The MI domain of the Aspergillus fumigatus pre-mRNA-splicing factor cwc22 poses a problem of mixed chemistry. Its largely helical site sets leucine, alanine and proline among acidic and basic side chains, so a binder must cover nonpolar surface while leaving nearby charges either solvated or paired. The binder here is a 121-residue nanobody, numbered sequentially rather than by an antibody scheme.

Target sequence: NLRRTIYLTIMSSIDFEECCHKLMKISLPPGLEPELPSMIIECCSQERTYSKFYGLIGERFAKINRLWSDLFEAAFAKYYDTIHRYETNRLRNIARFFGHMLSTDAIGWHVMSVIHL

Starting nanobody: EVQLLESGGGLVQPGGSLRLSCAASGFRVRRNIMYWVRQAPGKGPEWVSTIIGVKGRAYYADSVKGRFTISRDNSKNTLYLQMNSLRAEDTAVYYCAKARFGVNSFYLDYRGQGTLVTVSS

Computed backbone of the complex, before any changes:
Amino acid sequence: NLRRTIYLTIMSSIDFEECCHKLMKISLPPGLEPELPSMIIECCSQERTYSKFYGLIGERFAKINRLWSDLFEAAFAKYYDTIHRYETNRLRNIARFFGHMLSTDAIGWHVMSVIHL
Amino acid sequence: EVQLLESGGGLVQPGGSLRLSCAASGFRVRRNIMYWVRQAPGKGPEWVSTIIGVKGRAYYADSVKGRFTISRDNSKNTLYLQMNSLRAEDTAVYYCAKARFGVNSFYLDYRGQGTLVTVSS
Repeated sequence: NLRRTIYLTIMSSIDFEECCHKLMKISLPPGLEPELPSMIIECCSQERTYSKFYGLIGERFAKINRLWSDLFEAAFAKYYDTIHRYETNRLRNIARFFGHMLSTDAIGWHVMSVIHL
Repeated sequence: EVQLLESGGGLVQPGGSLRLSCAASGFRVRRNIMYWVRQAPGKGPEWVSTIIGVKGRAYYADSVKGRFTISRDNSKNTLYLQMNSLRAEDTAVYYCAKARFGVNSFYLDYRGQGTLVTVSS
């Protein structure tokens, strides 16, 4: 299935350049594009420690076109809505991932508005 | 509780127009990924259009580009699909959906009955 294909592509890649190249070749059914950001973040969150590999992949996709940046921005909002449901290690990895996305201007800083409750 | 209620469907001639509405409650359409999906008789679901997040950027299937416009009224928490230049192949039940987007899964939340659009001479 699509999710498994994305997972295996990420895990089999030597570096982020190869990973991005392979991911761009995956035929995503129209409307299912959110599967890609979802799996990138999922794989990142499951690592023992944050790897820059994931931030670089996310940045590359978000800078290719507005669809990807829109989807990563939506993902930011959803993770902060559910932040209390994750164990500390996963939260740290997710925060560092989005930290990279923000610091490289891959996603817009307006997403920070969801943090001020 | 998340609720979605589609309306605005009907019988229309080829070349005609319809505007579909999706009244949402239990969440803000402005902060979510919202979809229109259609299902023609005997076929699987087909993605039609998506509107994403606070900026509200819209995306369309190739089959409807230039003819359909997705929009929303954030004050009424309502999603719309303006359908122009309708064709027989647009005949379907139209559903609005909210994406469940997260680390462990993605799928579309369908909560309404849909609204039938029939394009026929």

All structures and binding effects described here are computational predictions that only experiments could confirm. Each candidate is built on, and compared with, the best design so far, called the parent.

## Candidate 1: N32Q, F101I

The N32Q, F101I variant is predicted to bind the target less well than the parent. In the parent, Phe101 of CDR3 lies against target Pro34, Ser38, Ala75 and Lys78, while binder Asn32 only grazes that lysine. Loss of the broad aromatic face is a plausible cause, but the variant cannot be placed reliably and neither replacement is isolated.

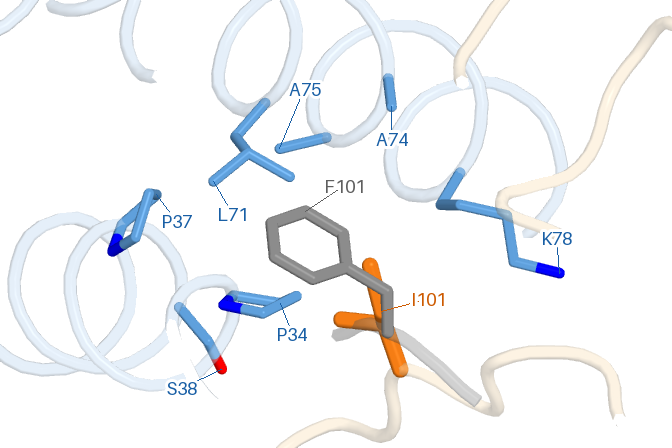
F101I, with the old side chain in gray, the new in orange, and target residues including Pro34, Ser38, Ala75 and Lys78 in blue. In every panel, a dashed line is a polar contact in that particular model; only those that persist from model to model count as bonds in the text.

## Candidate 2: K55R, V103L, F106S

If the binder takes on K55R, V103L and F106S, its engagement with the target is expected to stay about the same. Ser106 gives up the ring's packing against target Leu32, Pro34 and Glu35, and Leu103 remains peripheral. New polar contacts in a shifted pose may compensate: binder Arg55 hydrogen-bonds to target His110, and binder Arg31 pairs with target Asp81. The parent is retained.

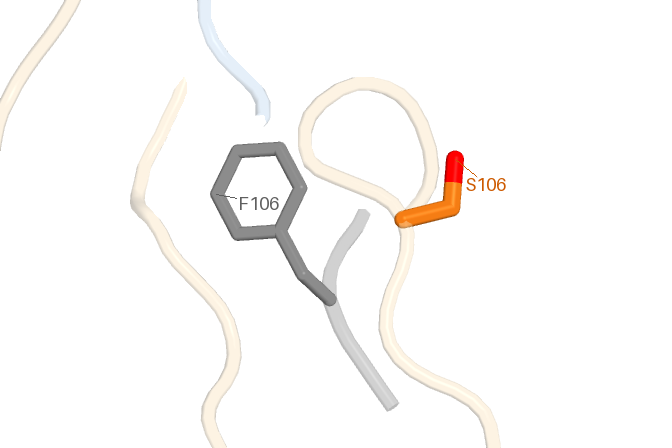
F106S, with the old binder overlaid on the new pose and no target residue near enough to draw.

## Candidate 3: I33F, Y35T

With I33F and Y35T, the complex is predicted to form about as readily as before. Binder position 35 loses its hydrogen bond to the backbone of target Gly31, and position 33 moves from target Ala74 to Trp109. Because the nanobody adopts a different pose, the tie says little about the value of the original CDR1 contacts. Neither replacement is kept.

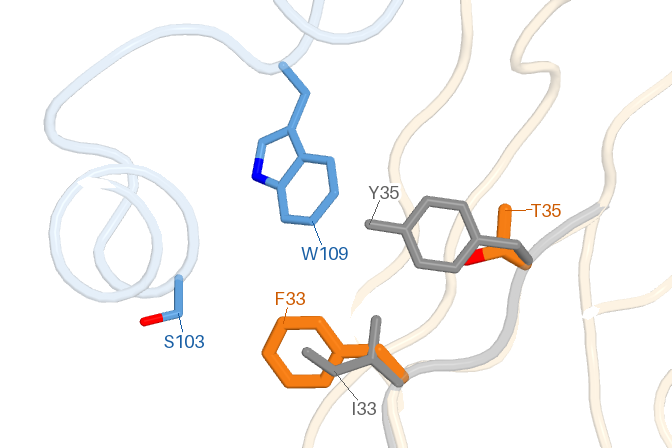
I33F and Y35T near target Ser103 and Trp109, with the old binder overlaid on the new pose.

## Candidate 4: K55R, R57H, V103L, F106S

Together, K55R, R57H, V103L and F106S have a roughly neutral influence on computed binding. His57 replaces a salt bridge to target Asp70 with a hydrogen bond, while binder Arg55 reaches target Glu73 and His110. Ser106 again loses the aromatic packing, though binder Tyr107 now covers target Leu32. Gains and losses appear to balance, and the parent stands.

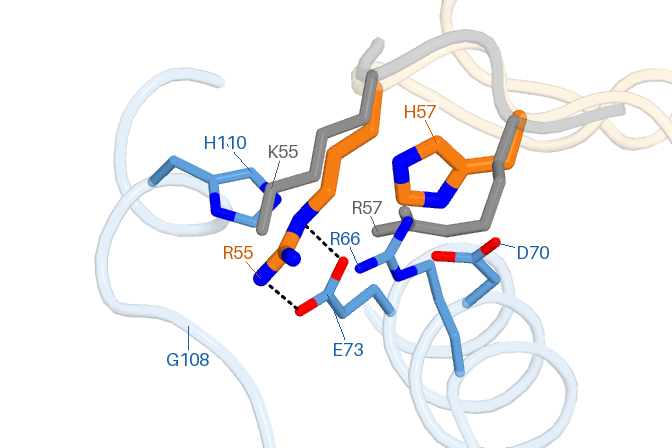
K55R and R57H beside target Arg66, Asp70, Glu73 and His110.

## Candidate 5: R57H, A58T

The R57H, A58T variant is a better predicted binder than the parent. In CDR2, Arg57 pairs with target Asp70 but also brings positive charge close to target Arg66. Histidine, usually neutral, hydrogen-bonds to both and plausibly relieves that repulsion. Binder Thr58 only brushes Arg66, yet histidine cannot take sole credit, since R57H is all that separates the similarly ranked candidates 2 and 4. Both replacements are carried forward.

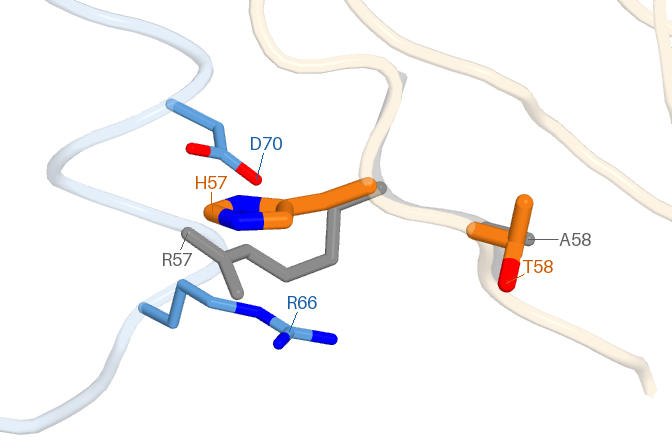
R57H and A58T beside target Arg66 and Asp70.

## Candidate 6: R31Y, F101A

If the binder acquires R31Y and F101A, its engagement is expected to be severely impaired. The parent's Arg31 merely skims target Val114 and Leu117, whereas its Phe101 rests on target Pro34, Ser38 and Lys78. A methyl group cannot fill the space of a ring, which suggests F101A as the larger liability, although the variant gives no dependable structure to check.

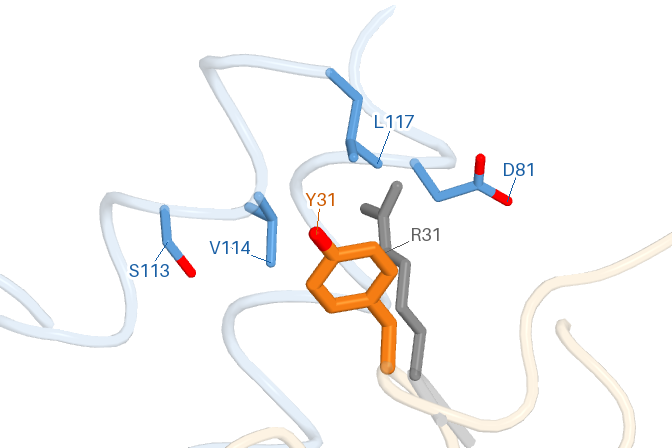
R31Y near target Asp81, Ser113, Val114 and Leu117.

## Candidate 7: K55R, T58A, N104K, F106S

With K55R, T58A, N104K and F106S, the modelled complex forms less readily. Binder Arg55 gains salt bridges to target Asp70 and Glu73, and Ser106 hydrogen-bonds to target Arg3, Glu35 and Ser38. However, the Phe106 ring is gone, Lys104 loses asparagine's packing against target Glu42, and position 58 reverts to alanine. The new polar bonds, which compete with water, may not repay these changes.

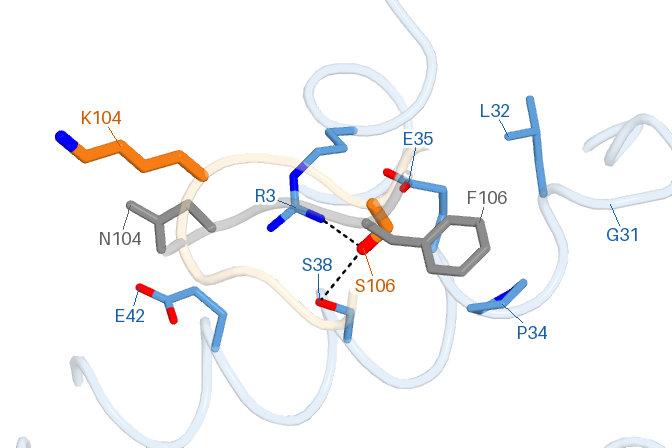
F106S and N104K among target Arg3, Leu32, Pro34, Glu35, Ser38 and Glu42.

## Candidate 8: V54I, K55R, F106S, L108F

The combination of V54I, K55R, F106S and L108F disfavors predicted binding. Binder Arg55 again pairs with target Glu73, but Ile54 only skirts target Ser113 and Val114, and neither Ser106 nor Phe108 of the binder holds a lasting contact. Lost packing at position 106 may contribute, although candidates 2 and 4 tolerate that loss.

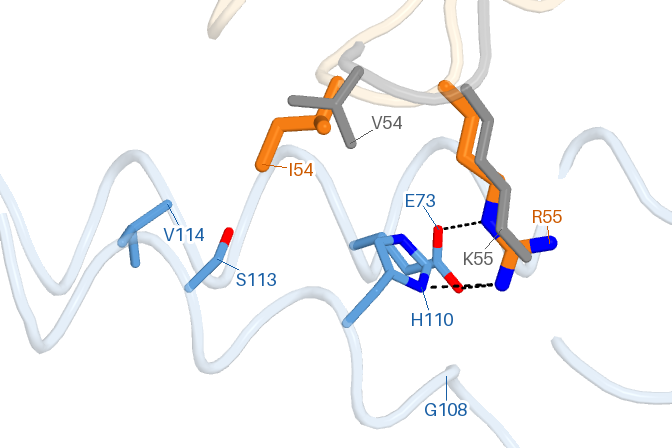
K55R and V54I beside target Glu73, His110, Ser113 and Val114.

## Candidate 9: R30I, Y35N

The R30I, Y35N variant is computed to be a far worse binder than the parent, and its placement is uncertain. Binder Arg30 has no stable partner, while Tyr35 lies against target Gly31 and hydrogen-bonds to its backbone. Asparagine may be too short to do likewise. Threonine is tolerated here in candidate 3, however, albeit in another pose, and an indirect effect of R30I remains possible.

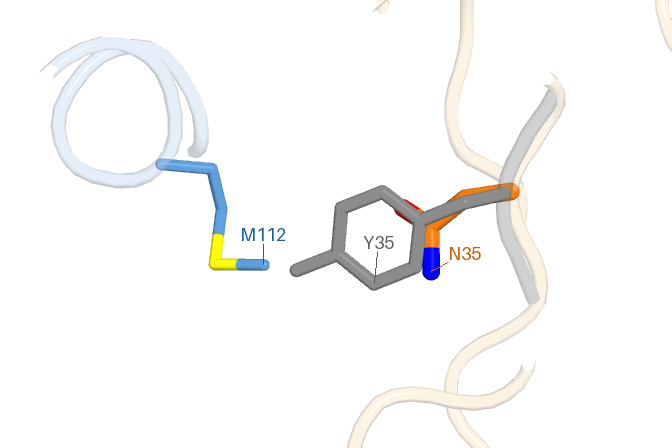
Y35N near target Met112, with the old binder overlaid on the new pose.

## Candidate 10: V54I, F106S

If the binder takes on V54I and F106S, its predicted engagement is essentially preserved. Ser106 keeps only a glancing contact with target Glu35, but binder Ile33 gains packing against target Pro34 and Leu71, and binder Phe101 against target Ala74, perhaps in compensation. The comparison implicates K55R, L108F or both in the decline of candidate 8. The parent is unchanged.

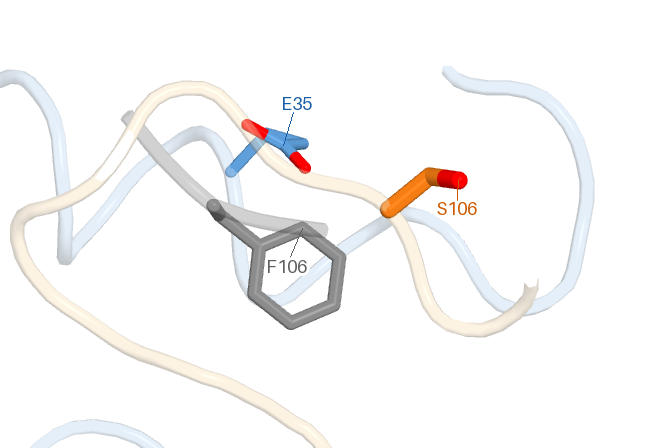
F106S near target Glu35, with the old binder overlaid on the new pose.

## Candidate 11: N104E, F106S

With N104E and F106S, the complex is expected to form less readily. The pose shifts and Glu104 forms a salt bridge with target Lys78, but both replaced positions lose their backbone hydrogen bonds to target Arg3 and their former packing. Taken with candidate 7, this suggests that neither charge suits position 104, at least alongside Ser106.

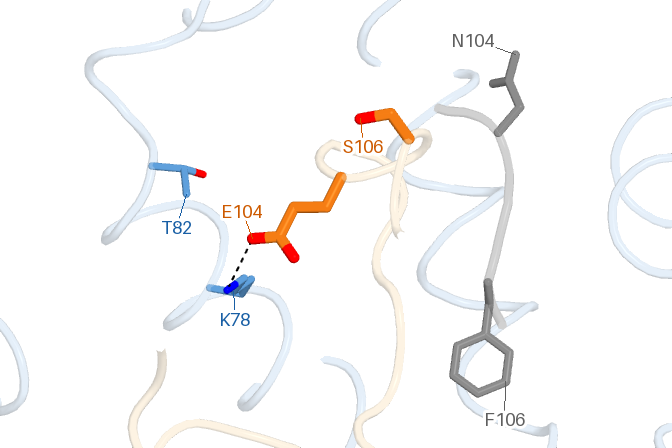
F106S and N104E with target Lys78 and Thr82, the old binder overlaid on the new pose.

## Candidate 12: R31L, A99F, L108F

Introducing R31L, A99F and L108F favors computed binding. Where Ala99 has no lasting contact, Phe99 spreads over target Pro34, Glu35 and Ser38, and binder Leu31 settles against target Val114. Binder Phe108 stays out of contact. As the pose shifts, Phe99 takes over much of the surface previously covered by binder Phe106. Better nonpolar packing is a reasonable explanation, and all three replacements pass into the new parent.

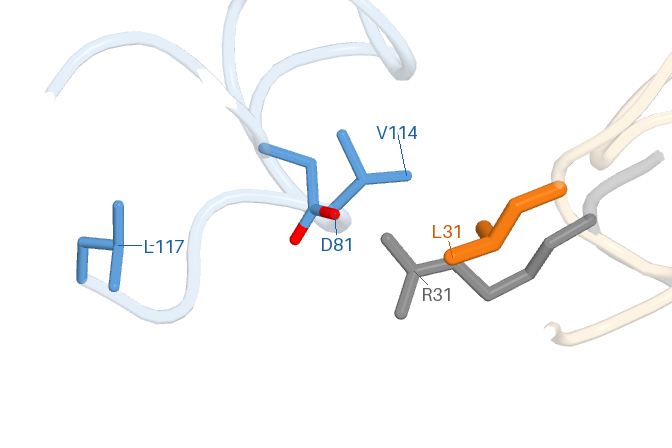
R31L near target Asp81, Val114 and Leu117.

## Candidate 13: I52V, R100N, N104Y

The I52V, R100N, N104Y variant is a worse predicted binder than the parent. Val52 still meets target Asp70 and Leu71, but with one carbon fewer it may fit less snugly. Binder positions 100 and 104 make little or no contact before or after. Elsewhere, binder Leu31 loses its packing against target Val114.

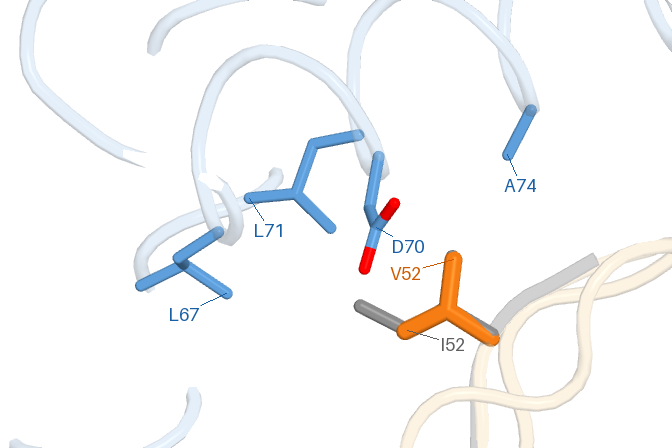
I52V beside target Leu67, Asp70, Leu71 and Ala74.

## Candidate 14: I52V, V103I

If the binder acquires I52V and V103I, its engagement is expected to be impaired. Ile103 gains packing against target Tyr86 and the CDR3 backbone adds hydrogen bonds, yet binder Leu31 again parts from target Val114. Two declines sharing I52V suggest that isoleucine better fills the space over target Asp70 and Leu71, though valine retains both partners and is never tested alone.

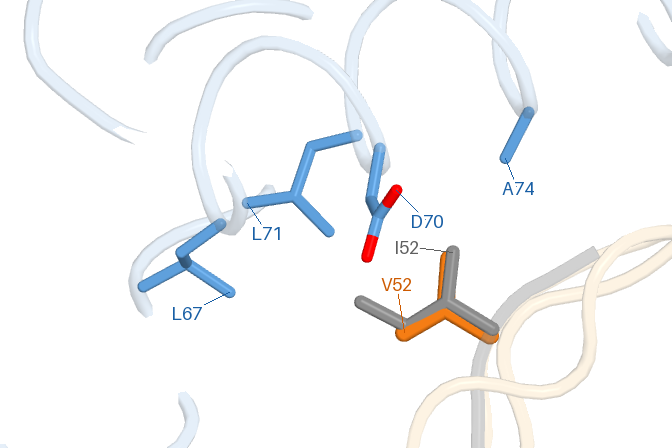
I52V with target Leu67, Asp70, Leu71 and Ala74 around it.

## Candidate 15: F101I, G102H, V103Y, N104S

With F101I, G102H, V103Y and N104S, the modelled complex forms far less readily. Ile101 keeps target Ser38 and Tyr79 but loses Ala74, Ala75 and Lys78. Binder His102 lacks glycine's backbone hydrogen bond to target Ser38, and binder Tyr103 and Ser104 offer little contact. The result again fits a need for a broad ring at position 101, although so many adjacent replacements may also reshape the loop.

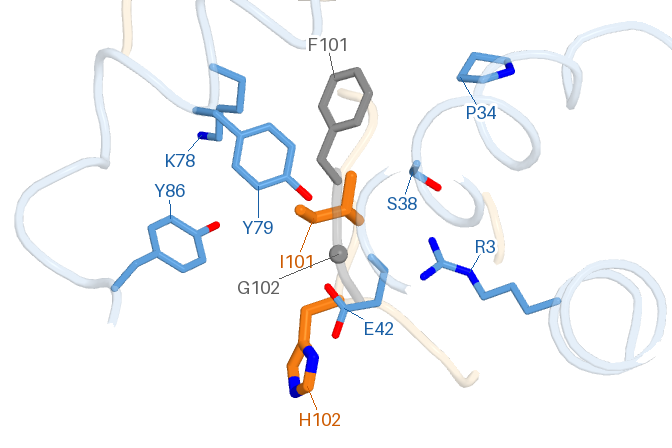
F101I and G102H among target Arg3, Pro34, Ser38, Lys78 and Tyr79.

## Candidate 16: V54I, R100N, N104Y, F106S

Together, V54I, R100N, N104Y and F106S favor predicted binding. The larger Ile54 rests against target His110, while binder Asn100 and Ser106 make only light contacts and Tyr104 none that persists. Phe106 is already disengaged in this parent, so removing its ring probably costs little. Ile54 provides the clearest new contact, but V54I with F106S brings no gain in candidate 10, so context evidently matters. All four replacements are carried forward.

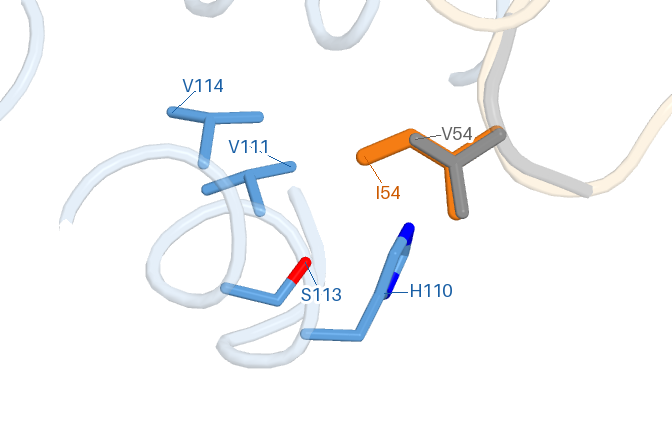
V54I beside target His110, Val111, Ser113 and Val114.

## Candidate 17: R28T, G102L

The R28T, G102L variant is predicted to bind about as well as the parent. Thr28 loses arginine's contact with target Leu117. Binder Leu102 exchanges glycine's backbone hydrogen bonds to target Arg3 and Ser38 for packing against target Lys78, Tyr79 and Thr82, and binder Tyr104 now engages target Glu42. The trade appears even and is not adopted.

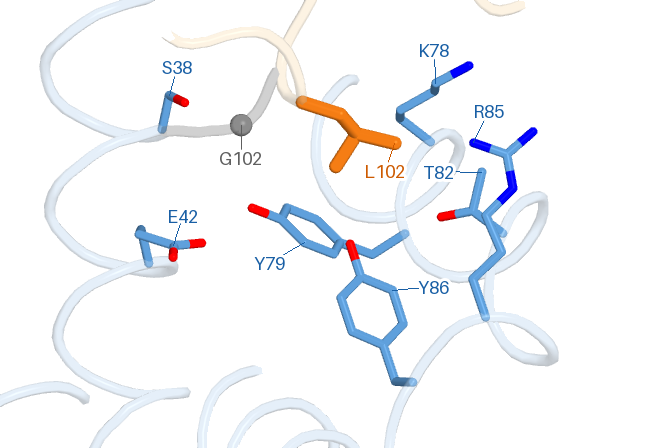
G102L among target Ser38, Glu42, Lys78, Tyr79 and Thr82.

## Candidate 18: K55R, F99H, V103F

If the binder takes on K55R, F99H and V103F, its computed engagement is impaired. Arg55 pairs with target Glu73, and Phe103 reaches target Met39, Glu42 and Gln46. His99 hydrogen-bonds to target Ser38 but retains packing only against Pro34, while binder Tyr35 and Gly102 lose hydrogen bonds to target Gly31 and Ser38, respectively. A smaller, more polar ring at position 99 may cost more than the additions supply.

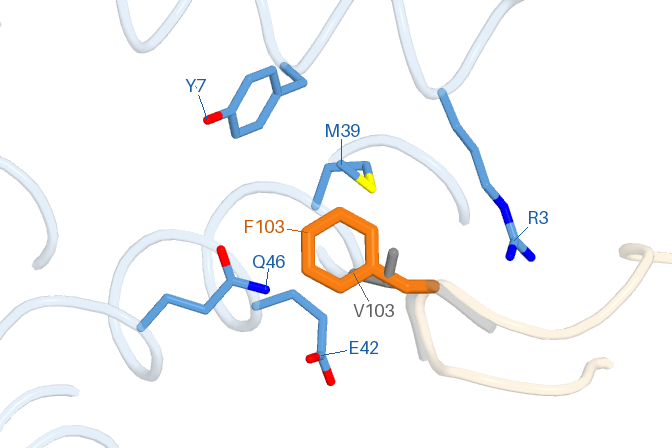
V103F among target Arg3, Tyr7, Met39, Glu42 and Gln46.

## Candidate 19: L31R, I33V, Y107G

With L31R, I33V and Y107G, the complex is predicted to form about as readily as before. Val33 keeps target Leu71 but loses Pro34 and Ala74, and Gly107 gives up target Leu32 and Glu35. In the shifted pose, binder Arg31 lies against target Val114 and forms a salt bridge with Asp81, which may offset the lost packing. The parent is retained.

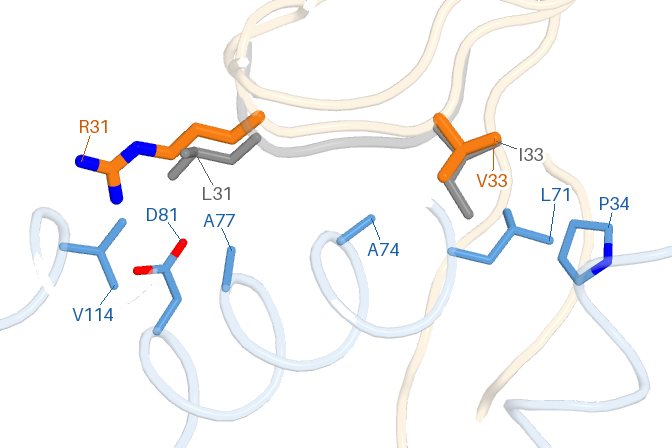
I33V and L31R near target Pro34, Leu71, Ala74, Asp81 and Val114.

## The resulting design and the preferences of the site

Candidate 16 ranks highest, with predicted binding far better than that of the starting nanobody and a confidently modelled interface. It carries R31L, V54I, R57H, A58T, A99F, R100N, N104Y, F106S and L108F.

Final nanobody: EVQLLESGGGLVQPGGSLRLSCAASGFRVRLNIMYWVRQAPGKGPEWVSTIIGIKGHTYYADSVKGRFTISRDNSKNTLYLQMNSLRAEDTAVYYCAKFNFGVYSSYFDYRGQGTLVTVSS

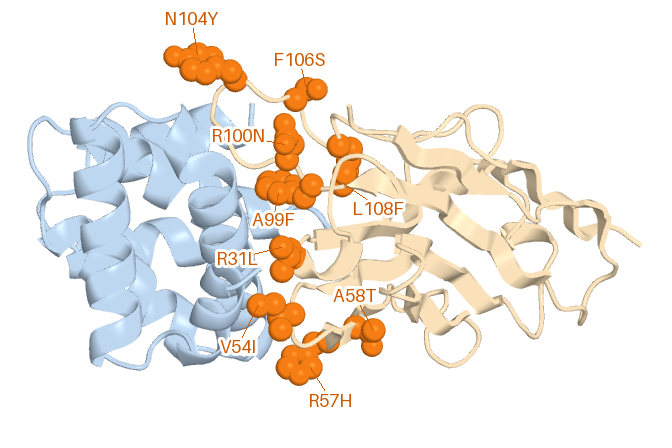
The whole final complex, with the target in pale blue, the binder in pale orange and the side chains that differ from the start as orange spheres.

The predictions favor two nonpolar aromatic rings in CDR3: Phe99 over target Pro34, Glu35 and Ser38, and Phe101 over target Ser38, Ala74, Ala75 and Lys78. Branched aliphatic side chains extend this surface, with binder Ile33 on target Pro34, Leu71 and Ala74, Ile52 on target Asp70 and Leu71, and Ile54 on target His110. Binder Trp47 and Tyr107 cover the target loop from Pro30 to Leu32.

The favored polar contacts come mostly from uncharged binder groups. His57, accompanied by Thr58, suits the adjacent opposite charges of target Arg66 and Asp70. Binder Tyr35 hydrogen-bonds to the backbone of target Gly31, Tyr59 to target Asp70 and the Leu67 backbone, and the CDR3 backbone to target Arg3 and Ser38.

The predictions argue most consistently against shrinking binder Phe101. They also disfavor variants bearing Val52, His99, Asn35 or a charge at position 104, although each of these is seen only with other replacements. Phe106 appears dispensable once Phe99 covers its patch. Extra salt bridges are no dependable route to improvement: binder Arg55 repeatedly forms them, yet no candidate containing it is predicted to bind better than its parent.